# Tuning a helical minibinder against an acyl carrier protein

A tryptophan on a short helix was the landmark of this site on an acyl carrier protein from Fulvivirga, with nonpolar and acidic residues nearby. All structures and effects here came from computational prediction, so real binding may differ.

Target sequence: MEVENTRQIIQVLKRLIASEQNLALENIQDHNSFFDLGLDSISAVYLMELAENELNIKLTPLDFWDYPTIAQFAEYIFNQNFKR

Starting binder, 93 residues: SREIVERAREAGERIKRRYAPGGGELARFIRYIIEFLIPILEELVEWGEDELAERIAEALERVESVPRFLRVAAAAIDSFPEVREERRRRAAQ

The binder faced the target with its second and fourth helices. Each variant carried one substitution and was compared with the baseline, the best design up to that point.

## Helix 2 along the target's Val45

With p.Phe29Met, predicted affinity was lower. The binder's Phe29 had rested against the target's Ile42, Val45 and Tyr46, whereas the variant could not be docked with confidence. Methionine is hydrophobic too, but its flexible chain may have been a poor replacement for a broad, flat ring.

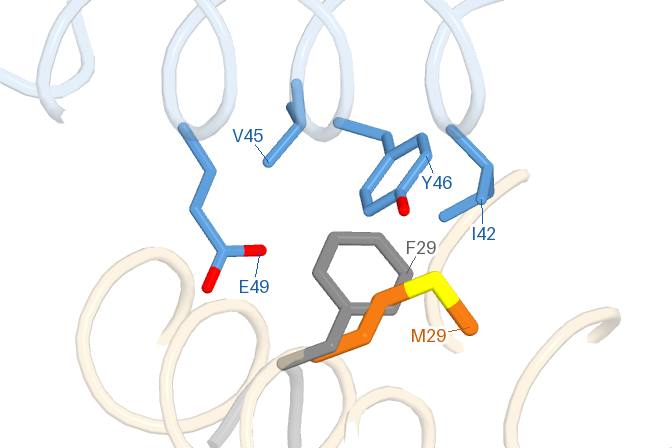
The binder's p.Phe29Met beside target Ile42, Val45 and Tyr46, with the old side chain gray, the new one orange and target residues blue. Dashes in these pictures mark polar contacts in a single prediction; some don't hold up in repeat predictions, and the text doesn't count them.

The p.Phe29Ile substitution also lowered predicted affinity and left the binding mode uncertain. Isoleucine is shorter and branches near the backbone, so it probably could not cover the same patch. Hydrophobicity alone did not seem sufficient.

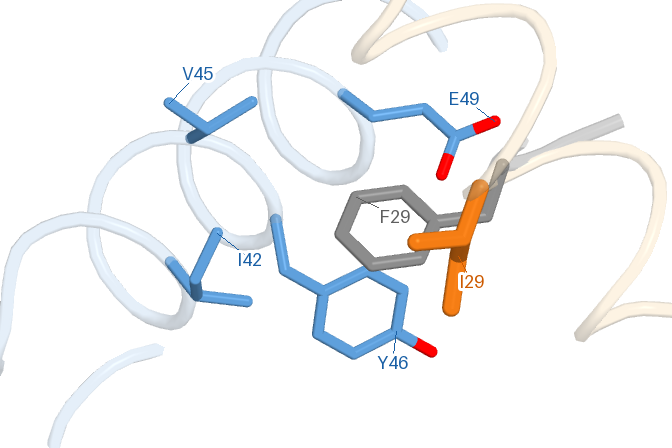
The p.Phe29Ile substitution near target Ile42, Val45 and Tyr46.

One turn along, p.Tyr32Lys gave lower predicted affinity. The binder's Tyr32 had lain against the target's Val45, Glu49 and Glu52, hydrogen-bonding to Glu52. Lysine might seem a natural partner for glutamates, but no reliable complex emerged, suggesting that charge could not replace the ring's packing.

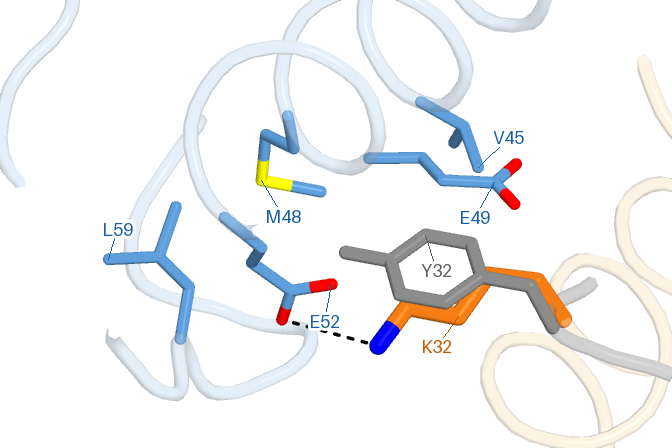
The p.Tyr32Lys substitution near target Val45, Glu49 and Glu52.

Predicted affinity fell with p.Phe36Glu. The binder's Phe36 had spanned the target's Val45, Met48, Pro61 and Trp65, and without it the placement became uncertain. Burying a carboxylate among such nonpolar groups would probably cost hydration with little in return.

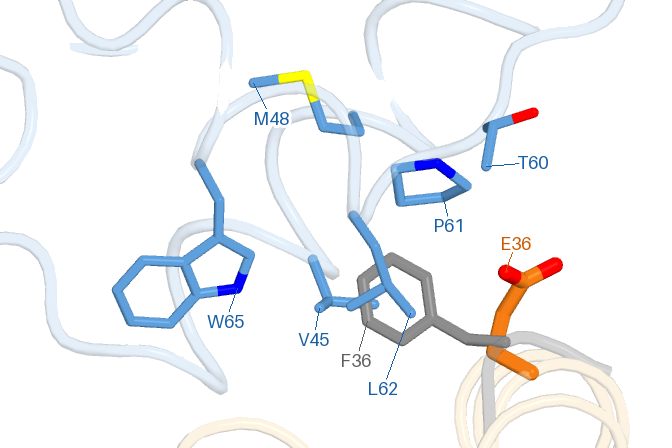
The p.Phe36Glu substitution near target Val45, Met48, Pro61 and Trp65.

For p.Ile33Glu, predicted affinity was again lower. The binder's Ile33 had only grazed the target's Val45, so lost contact hardly explained why the variant lacked a dependable pose. A charge beside the nonpolar patch, or disturbed packing within the binder, may have been responsible. The starting design remained the baseline.

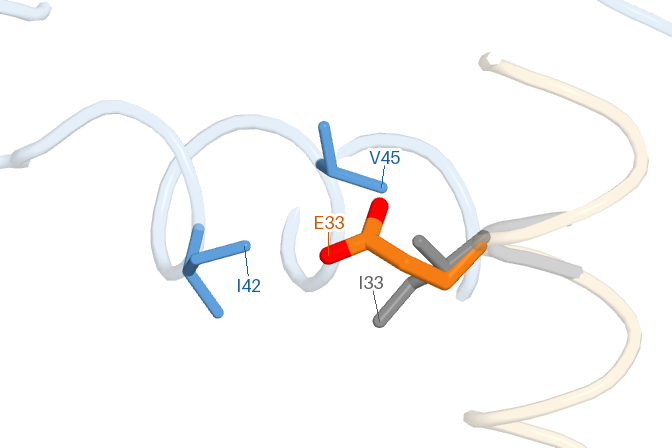
The p.Ile33Glu variant laid onto the earlier design's pose, near target Ile42 and Val45.

## Around the target's Leu62 and Trp65

In helix 4, p.Pro81Ile made predicted affinity far higher. Both proline and isoleucine packed against the target's Trp65, and the binder's Phe80 actually lost its contact with that ring, so the contacts alone did not explain the gain. Isoleucine offers a larger nonpolar surface and restores the backbone NH that proline lacks, which may have steadied the helix. This variant became the baseline.

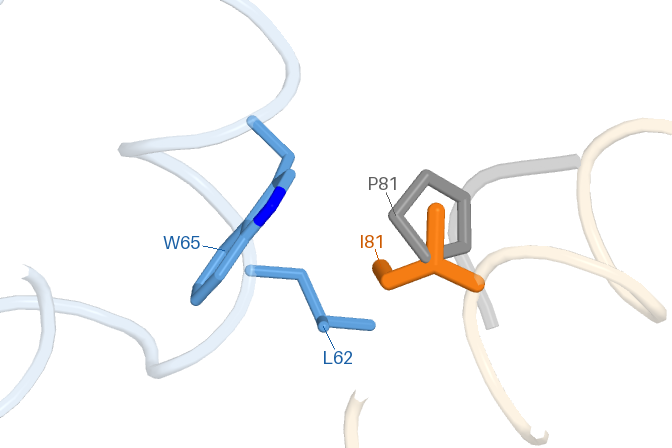
The p.Pro81Ile substitution beside target Leu62 and Trp65.

Adding p.Ile40Leu gave higher predicted affinity. The binder's Ile40, which met the target's Trp65 in the starting design, had no consistent partner in the baseline. Leu40 reached the target's Leu62, and the binder's Ile81 gained contact there too. Moving the branch one carbon outward apparently let these side chains close around the target's leucine. The new baseline carried both substitutions.

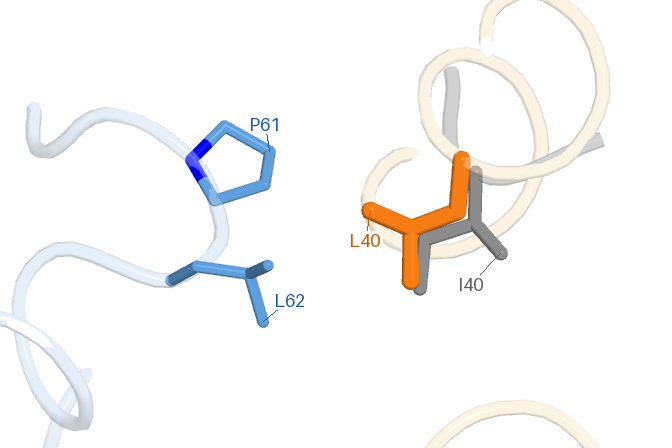
The p.Ile40Leu substitution beside target Pro61 and Leu62.

## Helix 2 beside the target's Glu49 and Glu52

Predicted affinity was far lower with p.Tyr32Arg. In this baseline, Tyr32 covered the target's Val45, Met48, Glu49 and Glu52. Arginine retained Met48, formed a salt bridge with Glu52 and hydrogen-bonded to the target's Leu59 backbone, but gave up the remaining packing. The binder's Phe36 also lost Met48, while its Ile81 and Arg84 lost the target's Leu62. The new polar bonds apparently could not pay for a looser fit.

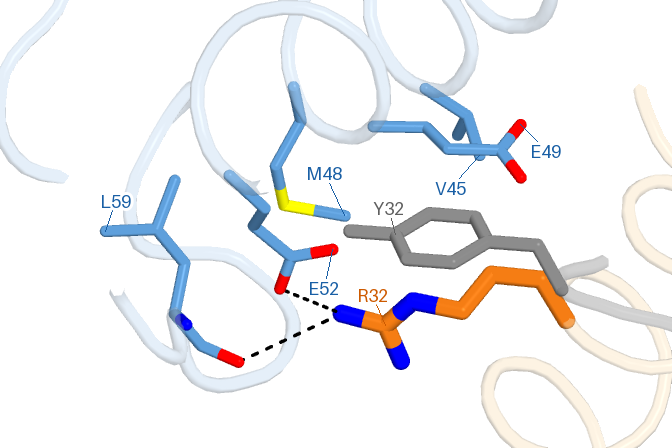
The p.Tyr32Arg substitution among target Val45, Met48, Glu52 and Leu59.

The p.Arg28Tyr substitution left predicted affinity about the same. Either side chain merely brushed the target's Glu49, consistent with a peripheral position. Elsewhere, the binder's Glu85 gained packing and a hydrogen bond with the target's Trp65, while its Phe36 and Ile77 lost that ring and its Leu40 lost the target's Leu62. These shifts may have offset each other, and Arg28 stayed.

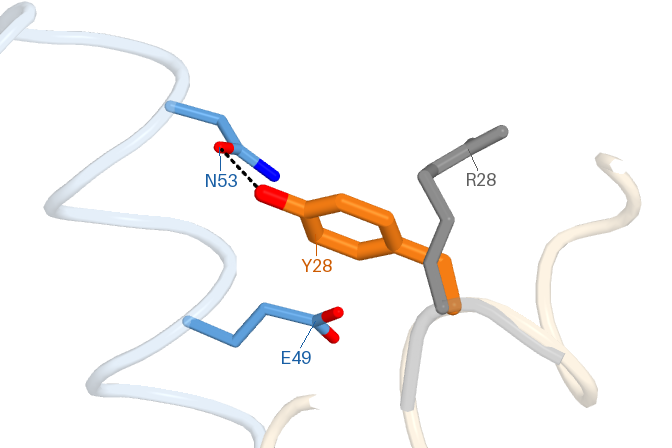
The p.Arg28Tyr substitution near target Glu49 and Asn53.

With p.Phe29His, predicted affinity dropped sharply. The baseline's Phe29 touched the target's Ile42, Val45, Tyr46 and Glu49. Histidine kept Tyr46 and hydrogen-bonded to Glu49, but left Ile42 and Val45. A smaller, more polar ring seemed ill suited to covering those aliphatic side chains.

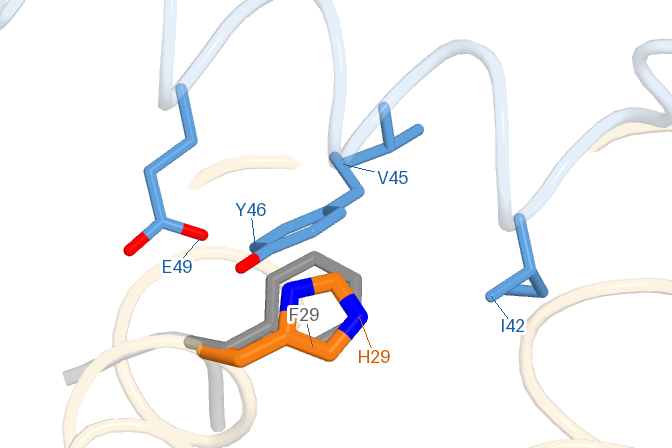
The p.Phe29His substitution among target Ile42, Val45, Tyr46 and Glu49.

Much lower predicted affinity followed p.Tyr32Leu. Leucine still met the target's Val45 and Glu49, but lost Met48 and Glu52, including the hydrogen bond. The binder's Phe29 also slipped off Val45, although its Ile33 picked up the target's Ile42. Leucine probably lacked the reach and flat face of tyrosine.

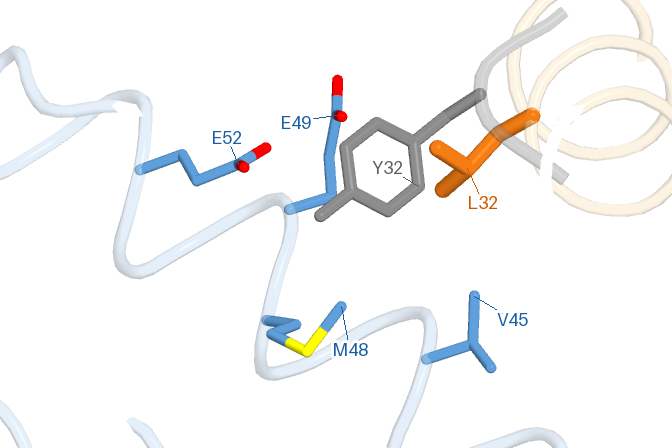
The p.Tyr32Leu substitution near target Val45, Met48, Glu49 and Glu52.

## Both helices, from the target's Tyr46 to its Leu62 loop

The p.Leu40Asn variant had far lower predicted affinity. Where leucine had packed against the target's Leu62, asparagine only skimmed it and Pro61. The binder's Phe36 lost the target's Met48 and Trp65, and its Ile77 also lost Trp65, although its Glu85 gained that ring. An amide likely made a poor partner for this nonpolar loop surface.

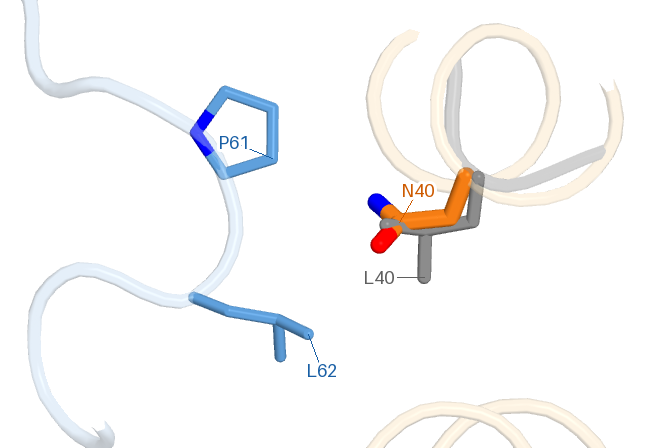
The p.Leu40Asn substitution near target Pro61 and Leu62.

Removing a hydroxyl through p.Tyr32Phe lowered predicted affinity. Phenylalanine preserved the packing against the target's Val45, Met48, Glu49 and Glu52, but could not hydrogen-bond to Glu52. This pointed to a real contribution from that bond in the model, while the steeper losses with leucine and arginine suggested that the ring mattered as well.

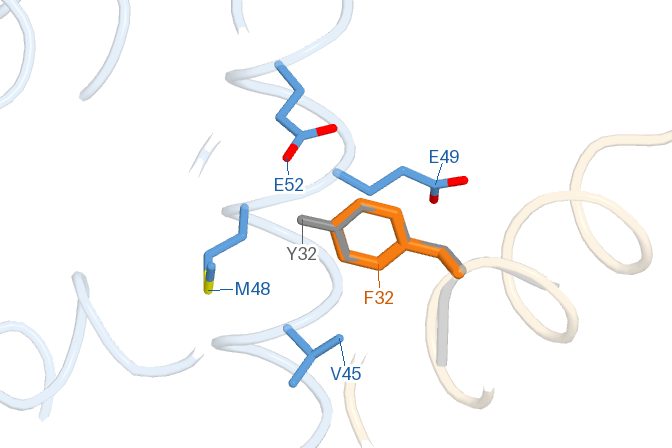
The p.Tyr32Phe substitution beside target Val45, Met48, Glu49 and Glu52.

For p.Phe29Arg, predicted affinity was much lower. Arginine kept the target's Tyr46 and formed a salt bridge with its Glu20, but abandoned Ile42, Val45 and Glu49. The binder's Ile33 also came to touch Tyr46. As with histidine, a polar interaction seemed a poor trade for nonpolar coverage.

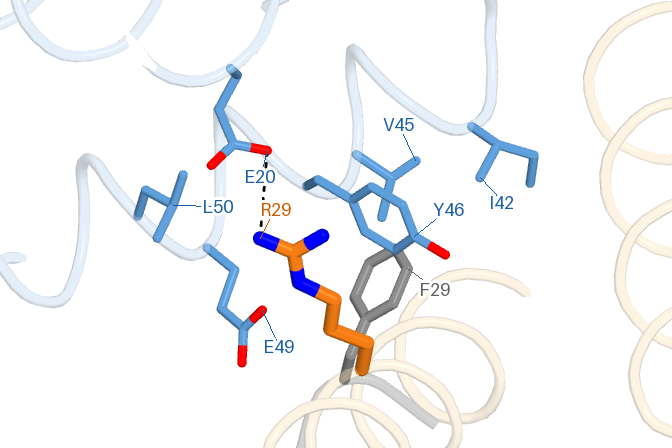
The p.Phe29Arg substitution near target Glu20, Ile42, Val45 and Tyr46.

The p.Ile81Tyr substitution brought predicted affinity down. Tyrosine still packed against the target's Trp65 and added a hydrogen bond to the backbone of its Pro61. However, both binder position 81 and Leu40 lost the target's Leu62, so the larger ring may have disrupted the close fit there.

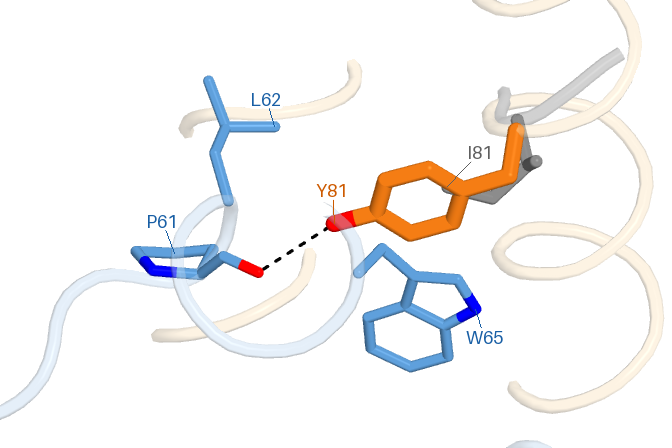
The p.Ile81Tyr substitution among target Pro61, Leu62 and Trp65.

With p.Leu40Ala, predicted affinity was far lower. Alanine made no lasting contact where leucine had met the target's Leu62. The binder's Phe36 lost the target's Val45 and Met48, and its Glu85 approached the like-charged Asp66 of the target. As with asparagine, the changes spread, suggesting that Leu40 helped seat the surrounding interface.

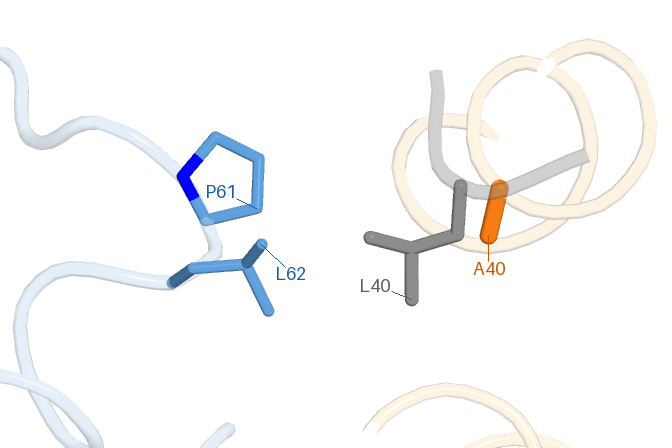
The p.Leu40Ala substitution near target Pro61 and Leu62.

## The interface as a whole

The best design carried p.Ile40Leu and p.Pro81Ile, with a confidently modelled interface and far higher predicted affinity than the start.

Final binder: SREIVERAREAGERIKRRYAPGGGELARFIRYIIEFLIPLLEELVEWGEDELAERIAEALERVESVPRFLRVAAAAIDSFIEVREERRRRAAQ

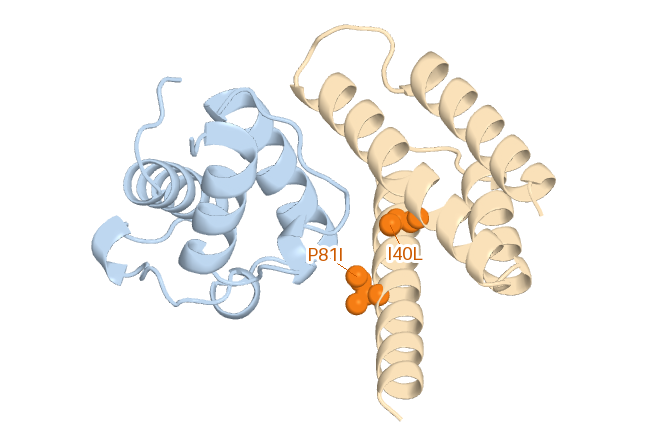
The final complex, with the target pale blue, the binder pale orange and the side chains that differ from the start as orange spheres.

The predictions favored an aromatic stripe on binder helix 2: Phe29 over the target's Ile42, Val45 and Tyr46, Tyr32 across Val45 and Met48 with its hydroxyl reaching Glu52, and Phe36 between Val45 and Trp65. They also favored fitted aliphatic side chains, with binder Leu40 on the target's Leu62 and Ile81 on both Leu62 and Trp65.

On helix 4, Ala74 met the target's Ile42, Ile77 its Ser41 and Trp65, and Phe80 its Leu62. Binder Asp78 hydrogen-bonded to Ser41, while Arg84 and Arg88 paired with the target's Asp66. None of these positions was varied, so their importance remained untested.

The predictions disfavored glutamate at binder positions 33 and 36, small or polar residues at 40, proline or tyrosine at 81, and every replacement tried at 29 and 32. Despite the target's acidic surface, they favored preserving nonpolar packing over trading it for a new salt bridge or hydrogen bond.